# Mutations in a minibinder against pregnancy-specific beta-1-glycoprotein 3

The target is an Ig-like C2-type domain of human pregnancy-specific beta-1-glycoprotein 3.

Target sequence: PKPSISSSNLYPREDMEAVSLTCDPETPDASYLWWMNGQSLPMTHSLQLSKNKRTLFLFGVTKYTAGPYECEIRNPVSASRSDPVTLN

Starting binder sequence: SKEEEENRKLQKKVIKVLEELLNDEDFKKVPKKHRSGFKLTLDFLKEKNEEKPLSREIIKMMIRLAIFQLRKLKVKALDKYIKKFEKILNQ

Predicted structure:
Amino acid sequence: PKPSISSSNLYPREDMEAVSLTCDPETPDASYLWWMNGQSLPMTHSLQLSKNKRTLFLFGVTKYTAGPYECEIRNPVSASRSDPVTLN
Amino acid sequence: SKEEEENRKLQKKVIKVLEELLNDEDFKKVPKKHRSGFKLTLDFLKEKNEEKPLSREIIKMMIRLAIFQLRKLKVKALDKYIKKFEKILNQ
């Protein structure tokens, strides 16, 4: 099935809010990839992935980190990518 | 450093409250889709506690997120956890 991104808050205030984006559903034995603006996710203090990469934490959302975000669930035989989510 | 050690203490307080929340019987009655965010936050904080502690400002953002998510649940029995998080936030 096609993954989806759930967000703790679609309308965060820029400088005081944390947002978590979660790639659903939890899929055993799969890997998770994240894309921002069609490119691989930059690894900074404001954008941190959980160990299994299923959850992305955004610490202070700016116009440059609003998205769109996509997640991909991948196994050896298939890959499926979510619809994009943009934070406002 | 002293600041780093203080941040570890703060992070551990947040972890403890999240563990209490996840074991709460009234919380377990909340649908799974609304509970998972708290487990994800706990796991992330534990992972970072093993590495380098998060900055005080990031820890505060995580507390505010937890409070926001608890308020969205609208479960009065869980308001005690909001108060515990607010106490940590204001120290």
């Amino acid at each position: 099935p096609k993954p989806s991104i759930s967000s703790s808050n679609l309308y965060p205030r820029e400088d005081m809010e944390a947002v978590s984006l979660t790639c659903d559903p939890e899929t055993p034995d799969a890997s998770y990839l994240w894309w921002m603006n069609g490119q691989s996710l930059p690894m900074t203090h404001s954008l941190q992935l959980s160990k299994n990469k299923r959850t992305l934490f955004l610490f202070g959302v700016t116009k440059y980190t609003a998205g769109p975000y996509e997640c991909e669930i991948r196994n050896p035989v298939s890959a499926s990518r979510s619809d994009p989510v943009t934070l406002n | 450093s002293k600041e780093e050690e203080e941040n570890r203490k703060l992070q551990k307080k947040v972890i403890k409250v999240l563990e209490e929340l996840l074991n709460d019987e009234d919380f377990k009655k909340v649908p799974k889709k609304h509970r998972s965010g708290f487990k994800l936050t706990l796991d992330f904080l534990k992972e970072k506690n093993e590495e380098k502690p998060l900055s005080r400002e990031i820890i505060k953002m995580m507390i505010r997120l937890a409070i926001f998510q608890l308020r969205k649940l609208k479960v009065k029995a869980l308001d005690k956890y909001i108060k515990k998080f607010e106490k940590i936030l204001n120290q």

All structures and effects here are computational, so each outcome rests on a prediction rather than a measurement.

## Phenylalanine in place of Leu40

The first candidate puts phenylalanine in place of Leu40, in the binder's third helix, and ranks lower than the starting design. Neither protein is placed reliably on the target, so contacts cannot explain the difference. The starting design remains the current lead.

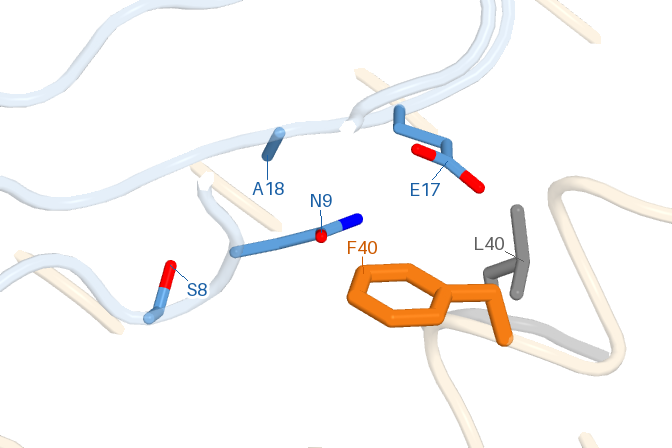
Phenylalanine (orange) in place of Leu40 (gray), with the old binder laid onto the new pose and target residues Ser8, Asn9, Glu17 and Ala18 in blue. Here and below, any dashes link polar atoms that lie close in one sampled model; a bond that most other predictions lack is treated as absent in the text.

## Isoleucine in place of Phe44

Isoleucine in place of Phe44, one turn along the same helix, is predicted to weaken binding. The mutation exchanges a flat aromatic ring for a smaller, branched side chain. Both poses are uncertain, which leaves the structural cause open.

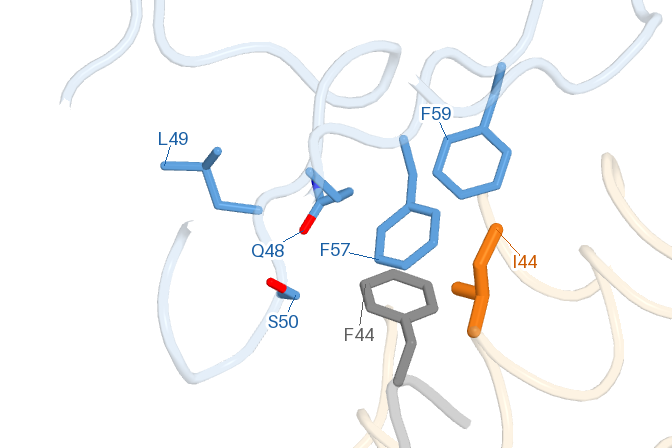
Isoleucine in place of Phe44, with target residues Gln48, Leu49, Ser50, Phe57 and Phe59.

## Glutamine in place of Phe44

With glutamine in place of Phe44, predicted binding is weaker, again with no dependable pose to interpret. A hydrophobic and a polar replacement both rank below phenylalanine, which tentatively suggests that the ring itself is useful. Phe44 stays.

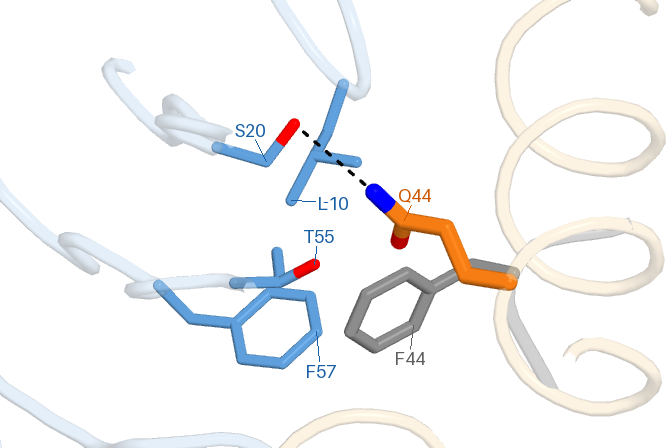
Glutamine in place of Phe44, with the old binder laid onto the new pose and target residues Leu10, Ser20, Thr55 and Phe57 shown.

## Aspartate in place of Leu65

Aspartate in place of Leu65, in the binder's fourth helix, has a negative predicted effect. Aspartate is short, charged and less suited to a helix than leucine. Any of these properties could matter, but the binder's position is too uncertain to tell, and the current lead is unchanged.

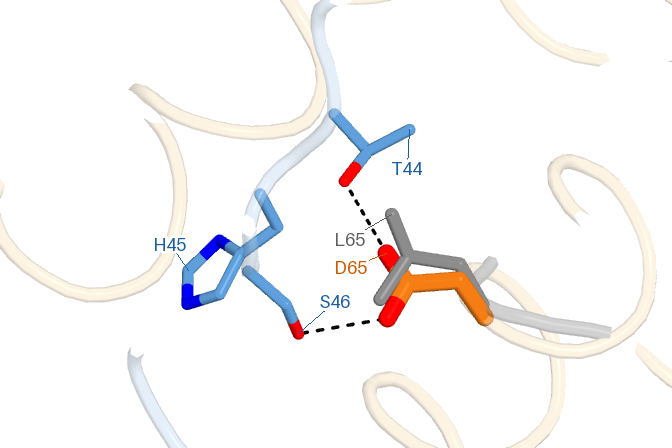
Aspartate in place of Leu65, with the old binder laid onto the new pose and target residues Thr44, His45 and Ser46 shown.

## Glutamine in place of Gly37

Glutamine in place of Gly37, in the third helix, is predicted to strengthen binding greatly. The binder now takes up a defined position, with Gln37 resting against Ser8 in a loop of the target.

Glycine has no side chain to offer, and its flexibility tends to destabilize a helix. Glutamine favors helices and has a polar end suited to the neighborhood of a serine, so the gain may reflect both a steadier helix and the new contact. This candidate becomes the current lead, and Gln37 is carried forward.

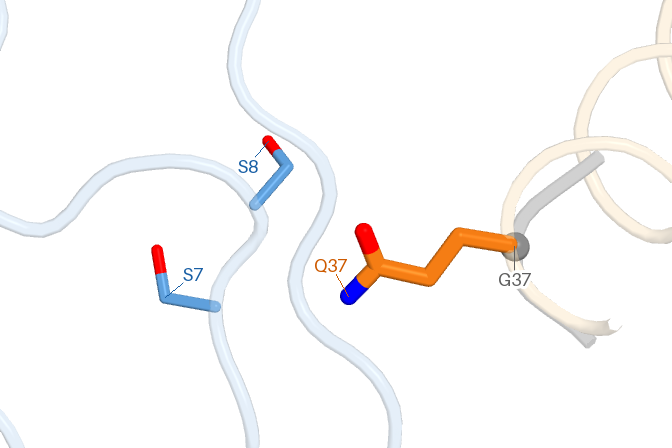
Glutamine in place of Gly37, with target residues Ser7 and Ser8.

## Methionine in place of Gln37

The candidate with methionine in place of Gln37 ranks far lower than the current lead. Glutamine lies against target Ser8, whereas methionine leaves the binder without a reliable placement. Methionine is of similar size and also favors helices, so helix stability alone seems insufficient to explain glutamine's advantage. The polar amide probably contributes, and Gln37 is kept.

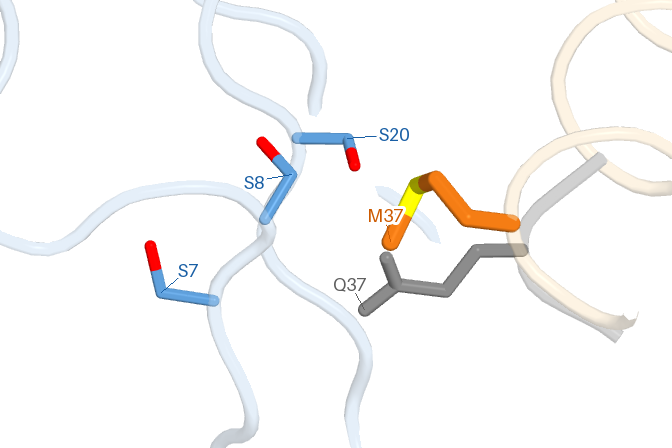
Methionine in place of Gln37, with target residues Ser7, Ser8 and Ser20.

## Phenylalanine in place of Leu40, alongside Gln37

Phenylalanine in place of Leu40, this time in the binder carrying Gln37, is predicted to impair binding severely. In the current lead, Leu40 sits against Thr22 on a target strand. With phenylalanine the whole pose becomes uncertain, perhaps because a larger, rigid ring fits poorly where leucine lies.

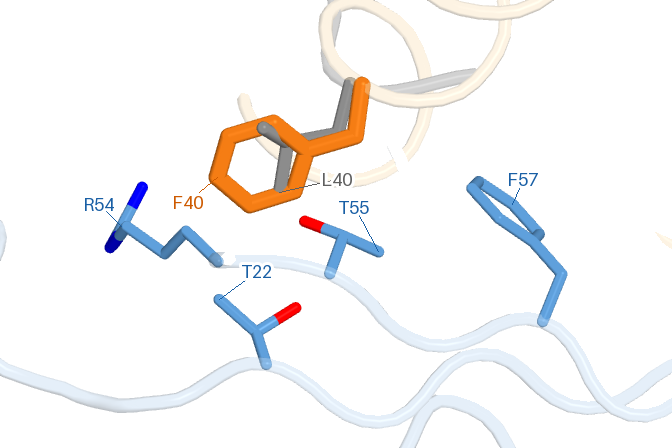
Phenylalanine in place of Leu40, laid onto the current lead's pose, with target residues Thr22, Arg54, Thr55 and Phe57.

## Glutamine in place of Glu47

With glutamine in place of Glu47, in the third helix, predicted binding is much weaker. Glu47 lies against the target's loop residue Lys51 and forms a hydrogen bond to its backbone, while the mutant has no well-defined pose.

Glutamine preserves glutamate's shape almost exactly but removes its charge. The result suggests that the carboxylate matters, as a strong hydrogen-bond acceptor or as a negative charge near the lysine.

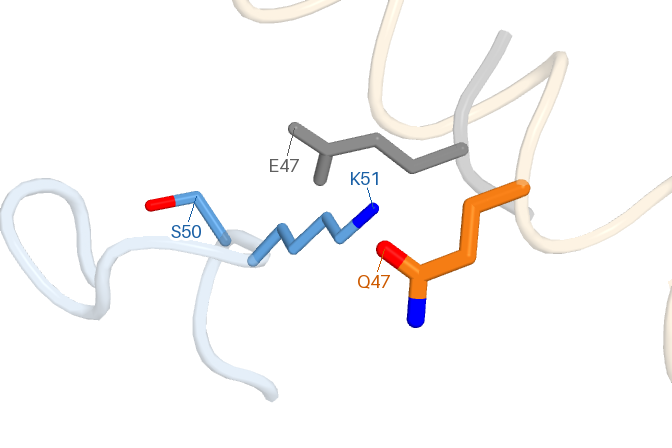
Glutamine in place of Glu47, with target residues Ser50 and Lys51.

## Aspartate in place of Phe44

Aspartate in place of Phe44 has a strongly negative predicted effect. In the current lead, the ring nestles against target residues Gln48, Phe57 and Phe59, and without it the binder cannot be placed with confidence. A small, charged group is probably a poor partner for this largely aromatic patch. The earlier isoleucine and glutamine results also fit a preference for a broad, nonpolar ring.

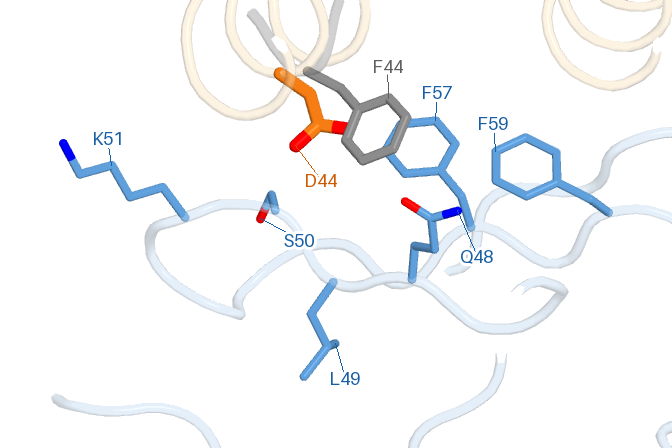
Aspartate in place of Phe44, laid onto the current lead's pose, with target residues including Gln48, Phe57 and Phe59.

## Tyrosine in place of Leu40

Tyrosine in place of Leu40 is predicted to weaken binding. It retains leucine's contact with target Thr22 and adds a hydrogen bond to target Arg54. Elsewhere, binder Met61 gains a contact with target Glu17, and binder Phe68 with target Met16.

These additions do not explain the lower rank. Since phenylalanine also fares worse than leucine, an aromatic ring here may carry a cost that tyrosine's hydrogen bond only partly repays. Leu40 is retained.

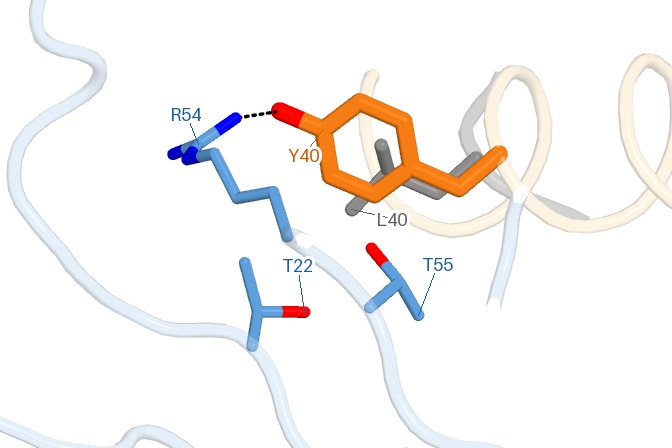
Tyrosine in place of Leu40, with target residues Thr22, Arg54 and Thr55.

## Alanine in place of Glu47

The candidate with alanine in place of Glu47 ranks lower. Alanine makes no lasting contact with the target, so the hydrogen bond and packing at target Lys51 disappear. The binder also shifts, and its Gln37 loses contact with target Ser8. Glu47 may therefore help hold the whole third helix in position.

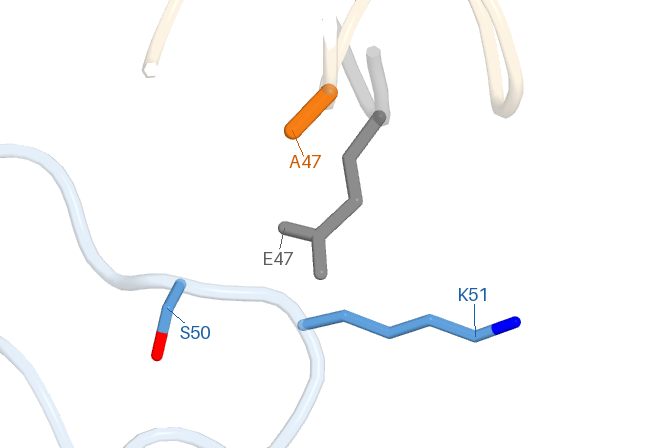
Alanine in place of Glu47, with target residues Ser50 and Lys51.

## Tyrosine in place of Gln69

Tyrosine in place of Gln69, in the fourth helix, is predicted to impair binding greatly. Gln69 only grazes target Ser8, yet the mutation leaves no trustworthy pose. So light a contact does not account for the size of the effect, although there may be too little room for a bulky ring.

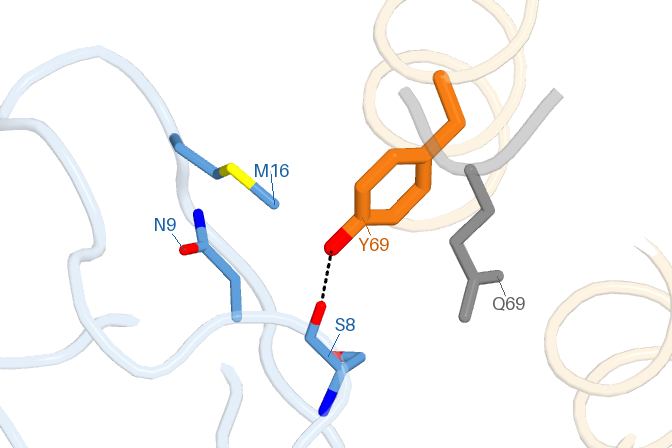
Tyrosine in place of Gln69, with target residues Ser8, Asn9 and Met16.

## Proline in place of Phe68

With proline in place of Phe68, predicted binding is far weaker. Phe68 rests on Asn9 in a target loop, and the mutant has no dependable placement. Proline both removes the aromatic surface and lacks the backbone NH used in helical hydrogen bonding. The fourth helix may be distorted, but this candidate cannot separate that effect from the lost contact.

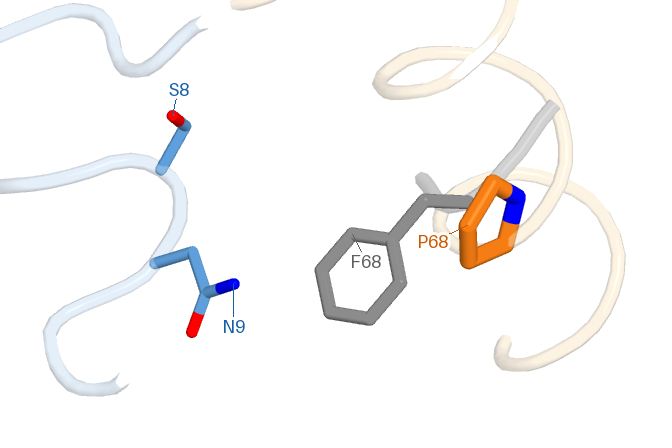
Proline in place of Phe68, laid onto the current lead's pose, with target residues Ser8 and Asn9.

## Methionine in place of Thr41

Methionine in place of Thr41, in the third helix, has a negative predicted effect. Threonine just brushes target Phe57, and methionine does no more despite its longer, hydrophobic side chain. The contacts offer no reason for the decline, and Thr41 stays.

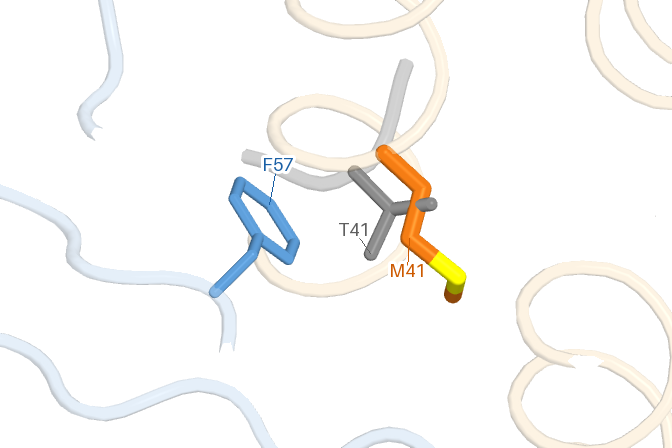
Methionine in place of Thr41, with target residue Phe57.

## Isoleucine in place of Glu47

Isoleucine in place of Glu47 is predicted to weaken binding. The interactions with target Lys51 are lost, isoleucine finds no consistent partner, and the binder adopts a different pose. As with alanine, a nonpolar side chain appears unable to stand in for glutamate's charge and hydrogen bond.

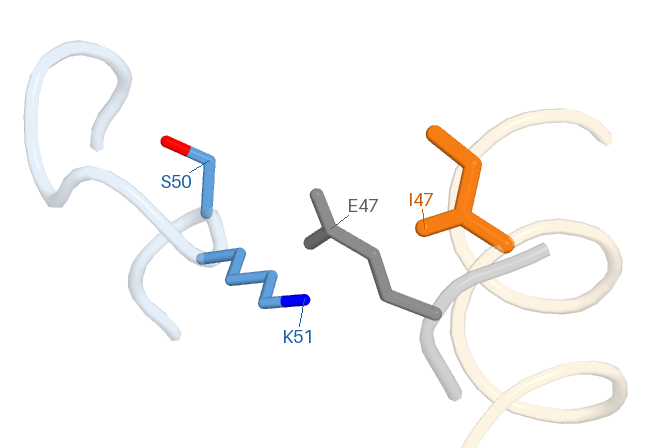
Isoleucine in place of Glu47, with target residues Ser50 and Lys51.

## Methionine in place of Leu65

With methionine in place of Leu65, in the fourth helix, predicted binding is stronger. Leucine contacts target Ala18, and methionine keeps that contact while also reaching Val19 in the adjoining target strand.

The longer, unbranched side chain probably follows this nonpolar surface more closely. That reading also fits the earlier decline with short, charged aspartate. The candidate becomes the current lead, carrying Gln37 and Met65.

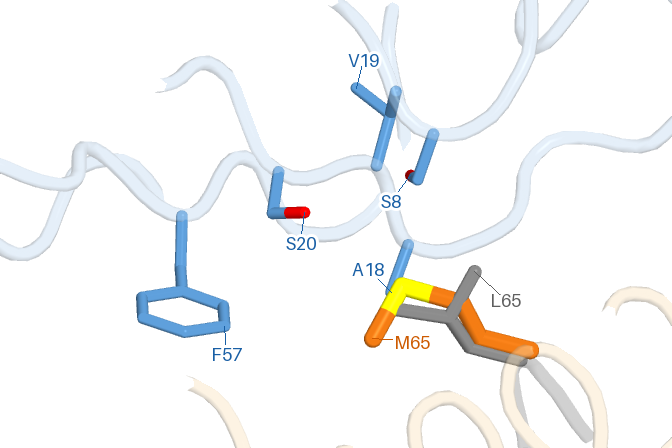
Methionine in place of Leu65, with target residues Ser8, Ala18, Val19, Ser20 and Phe57.

## Tyrosine in place of Leu54

The candidate with tyrosine in place of Leu54 ranks far lower. Leu54 lies in the loop between the binder's third and fourth helices and makes only glancing contact with target Gln48. With tyrosine, the pose is no longer reliable. The contact explains little, though leucine might help set the arrangement of the two helices.

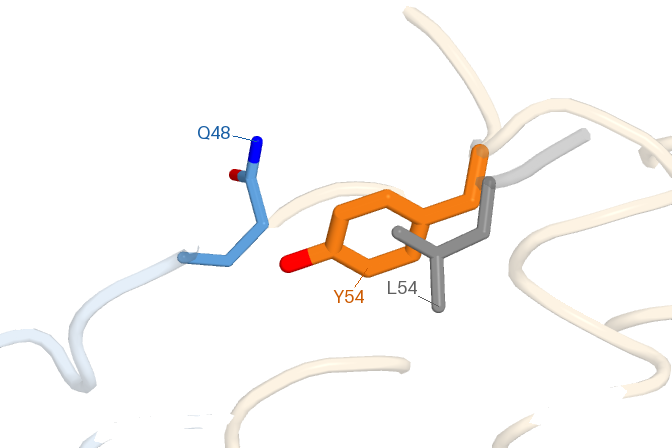
Tyrosine in place of Leu54, with target residue Gln48.

## Arginine in place of Glu57

Arginine in place of Glu57, in the binder's fourth helix, is predicted to improve binding. Glutamate has no persistent target contact, whereas arginine forms a salt bridge with Asp15 in a target loop. Binder Met61 also gains packing against target Asp15 and Ala18, along with a hydrogen bond between its backbone and that of Ala18. The salt bridge from binder Arg64 to target Glu17 is lost.

A positive side chain plausibly suits this acidic loop better than a negative one and lets the helix settle against it, outweighing the lost pair. This candidate becomes the current lead, adding Arg57 to Gln37 and Met65.

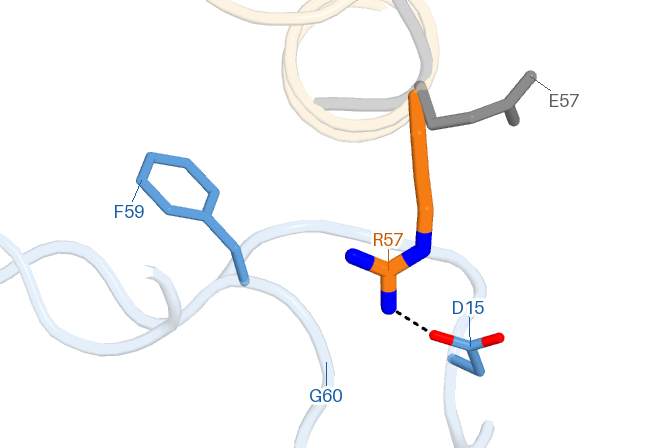
Arginine in place of Glu57, with target residues Asp15, Phe59 and Gly60.

## Lysine in place of Glu47

Lysine in place of Glu47 has a strongly negative predicted effect. The new side chain still touches target Lys51, but the hydrogen bond to that residue's backbone is gone, and binder Leu40 loses contact with target Thr22. Lysine's charged end cannot accept a hydrogen bond and may be repelled by the target lysine. Together with glutamine, alanine and isoleucine, it points to a preference for an acidic side chain, and Glu47 is kept.

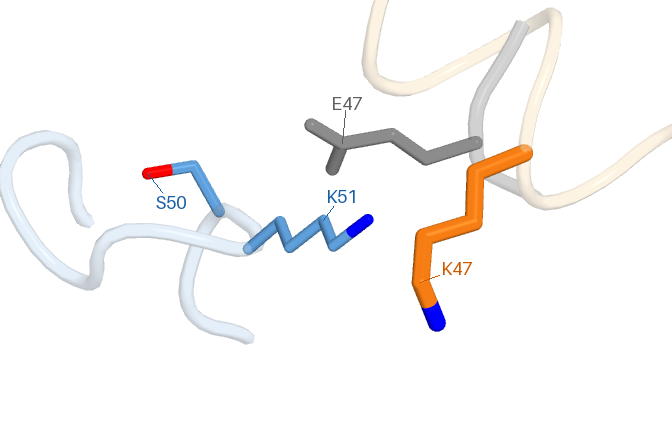
Lysine in place of Glu47, with target residues Ser50 and Lys51.

## The design with Gln37, Arg57 and Met65

The best design overall has glutamine in place of Gly37, arginine in place of Glu57 and methionine in place of Leu65. It ranks far higher than the starting design, and its interface is predicted with confidence.

Final binder sequence: SKEEEENRKLQKKVIKVLEELLNDEDFKKVPKKHRSQFKLTLDFLKEKNEEKPLSRRIIKMMIRMAIFQLRKLKVKALDKYIKKFEKILNQ

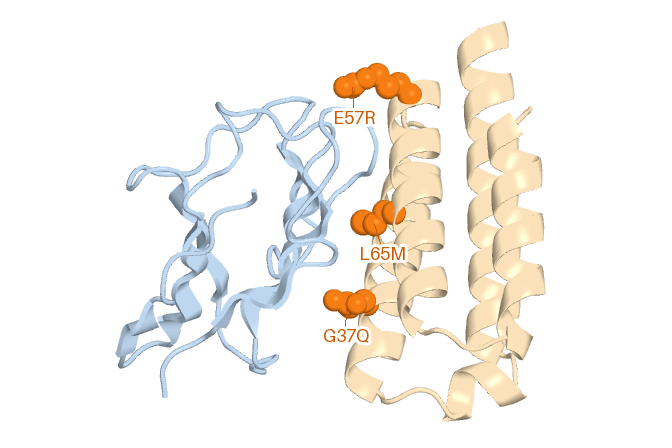
The whole final complex, with the target in pale blue, the binder in pale orange and the changed side chains of Gln37, Arg57 and Met65 as orange spheres.

The predictions favor a binder whose third and fourth helices cover the target's Phe57 and Phe59 with hydrophobic side chains. Binder Phe44, Ile58, Met61, Met62 and Met65 share this task. Phenylalanine is preferred at position 44, and flexible methionine at 65, where it also reaches target Ala18 and Val19.

Around this center, the favored side chains complement the target's loops. Acidic Glu47 on the binder bonds to the backbone of target Lys51, and basic Arg57 pairs with target Asp15. Binder Leu40 meets target Thr22, while binder Phe68 and Gln69 meet target Asn9 and Ser8, respectively. Glutamine is strongly preferred to glycine or methionine at binder position 37, although its contact with target Ser8 is not among the main ones in the final complex. Binder Lys48 hydrogen-bonds to target Gln48, and binder Arg64 to the backbone of target Met16, but these positions, like 58, 61 and 62, are not tested by mutation.

In the binder, the predictions argue against aromatic rings at 40, tyrosine at 54 or 69, methionine at 41, aspartate at the hydrophobic positions 44 and 65, proline at 68, and removing or reversing the negative charge at 47.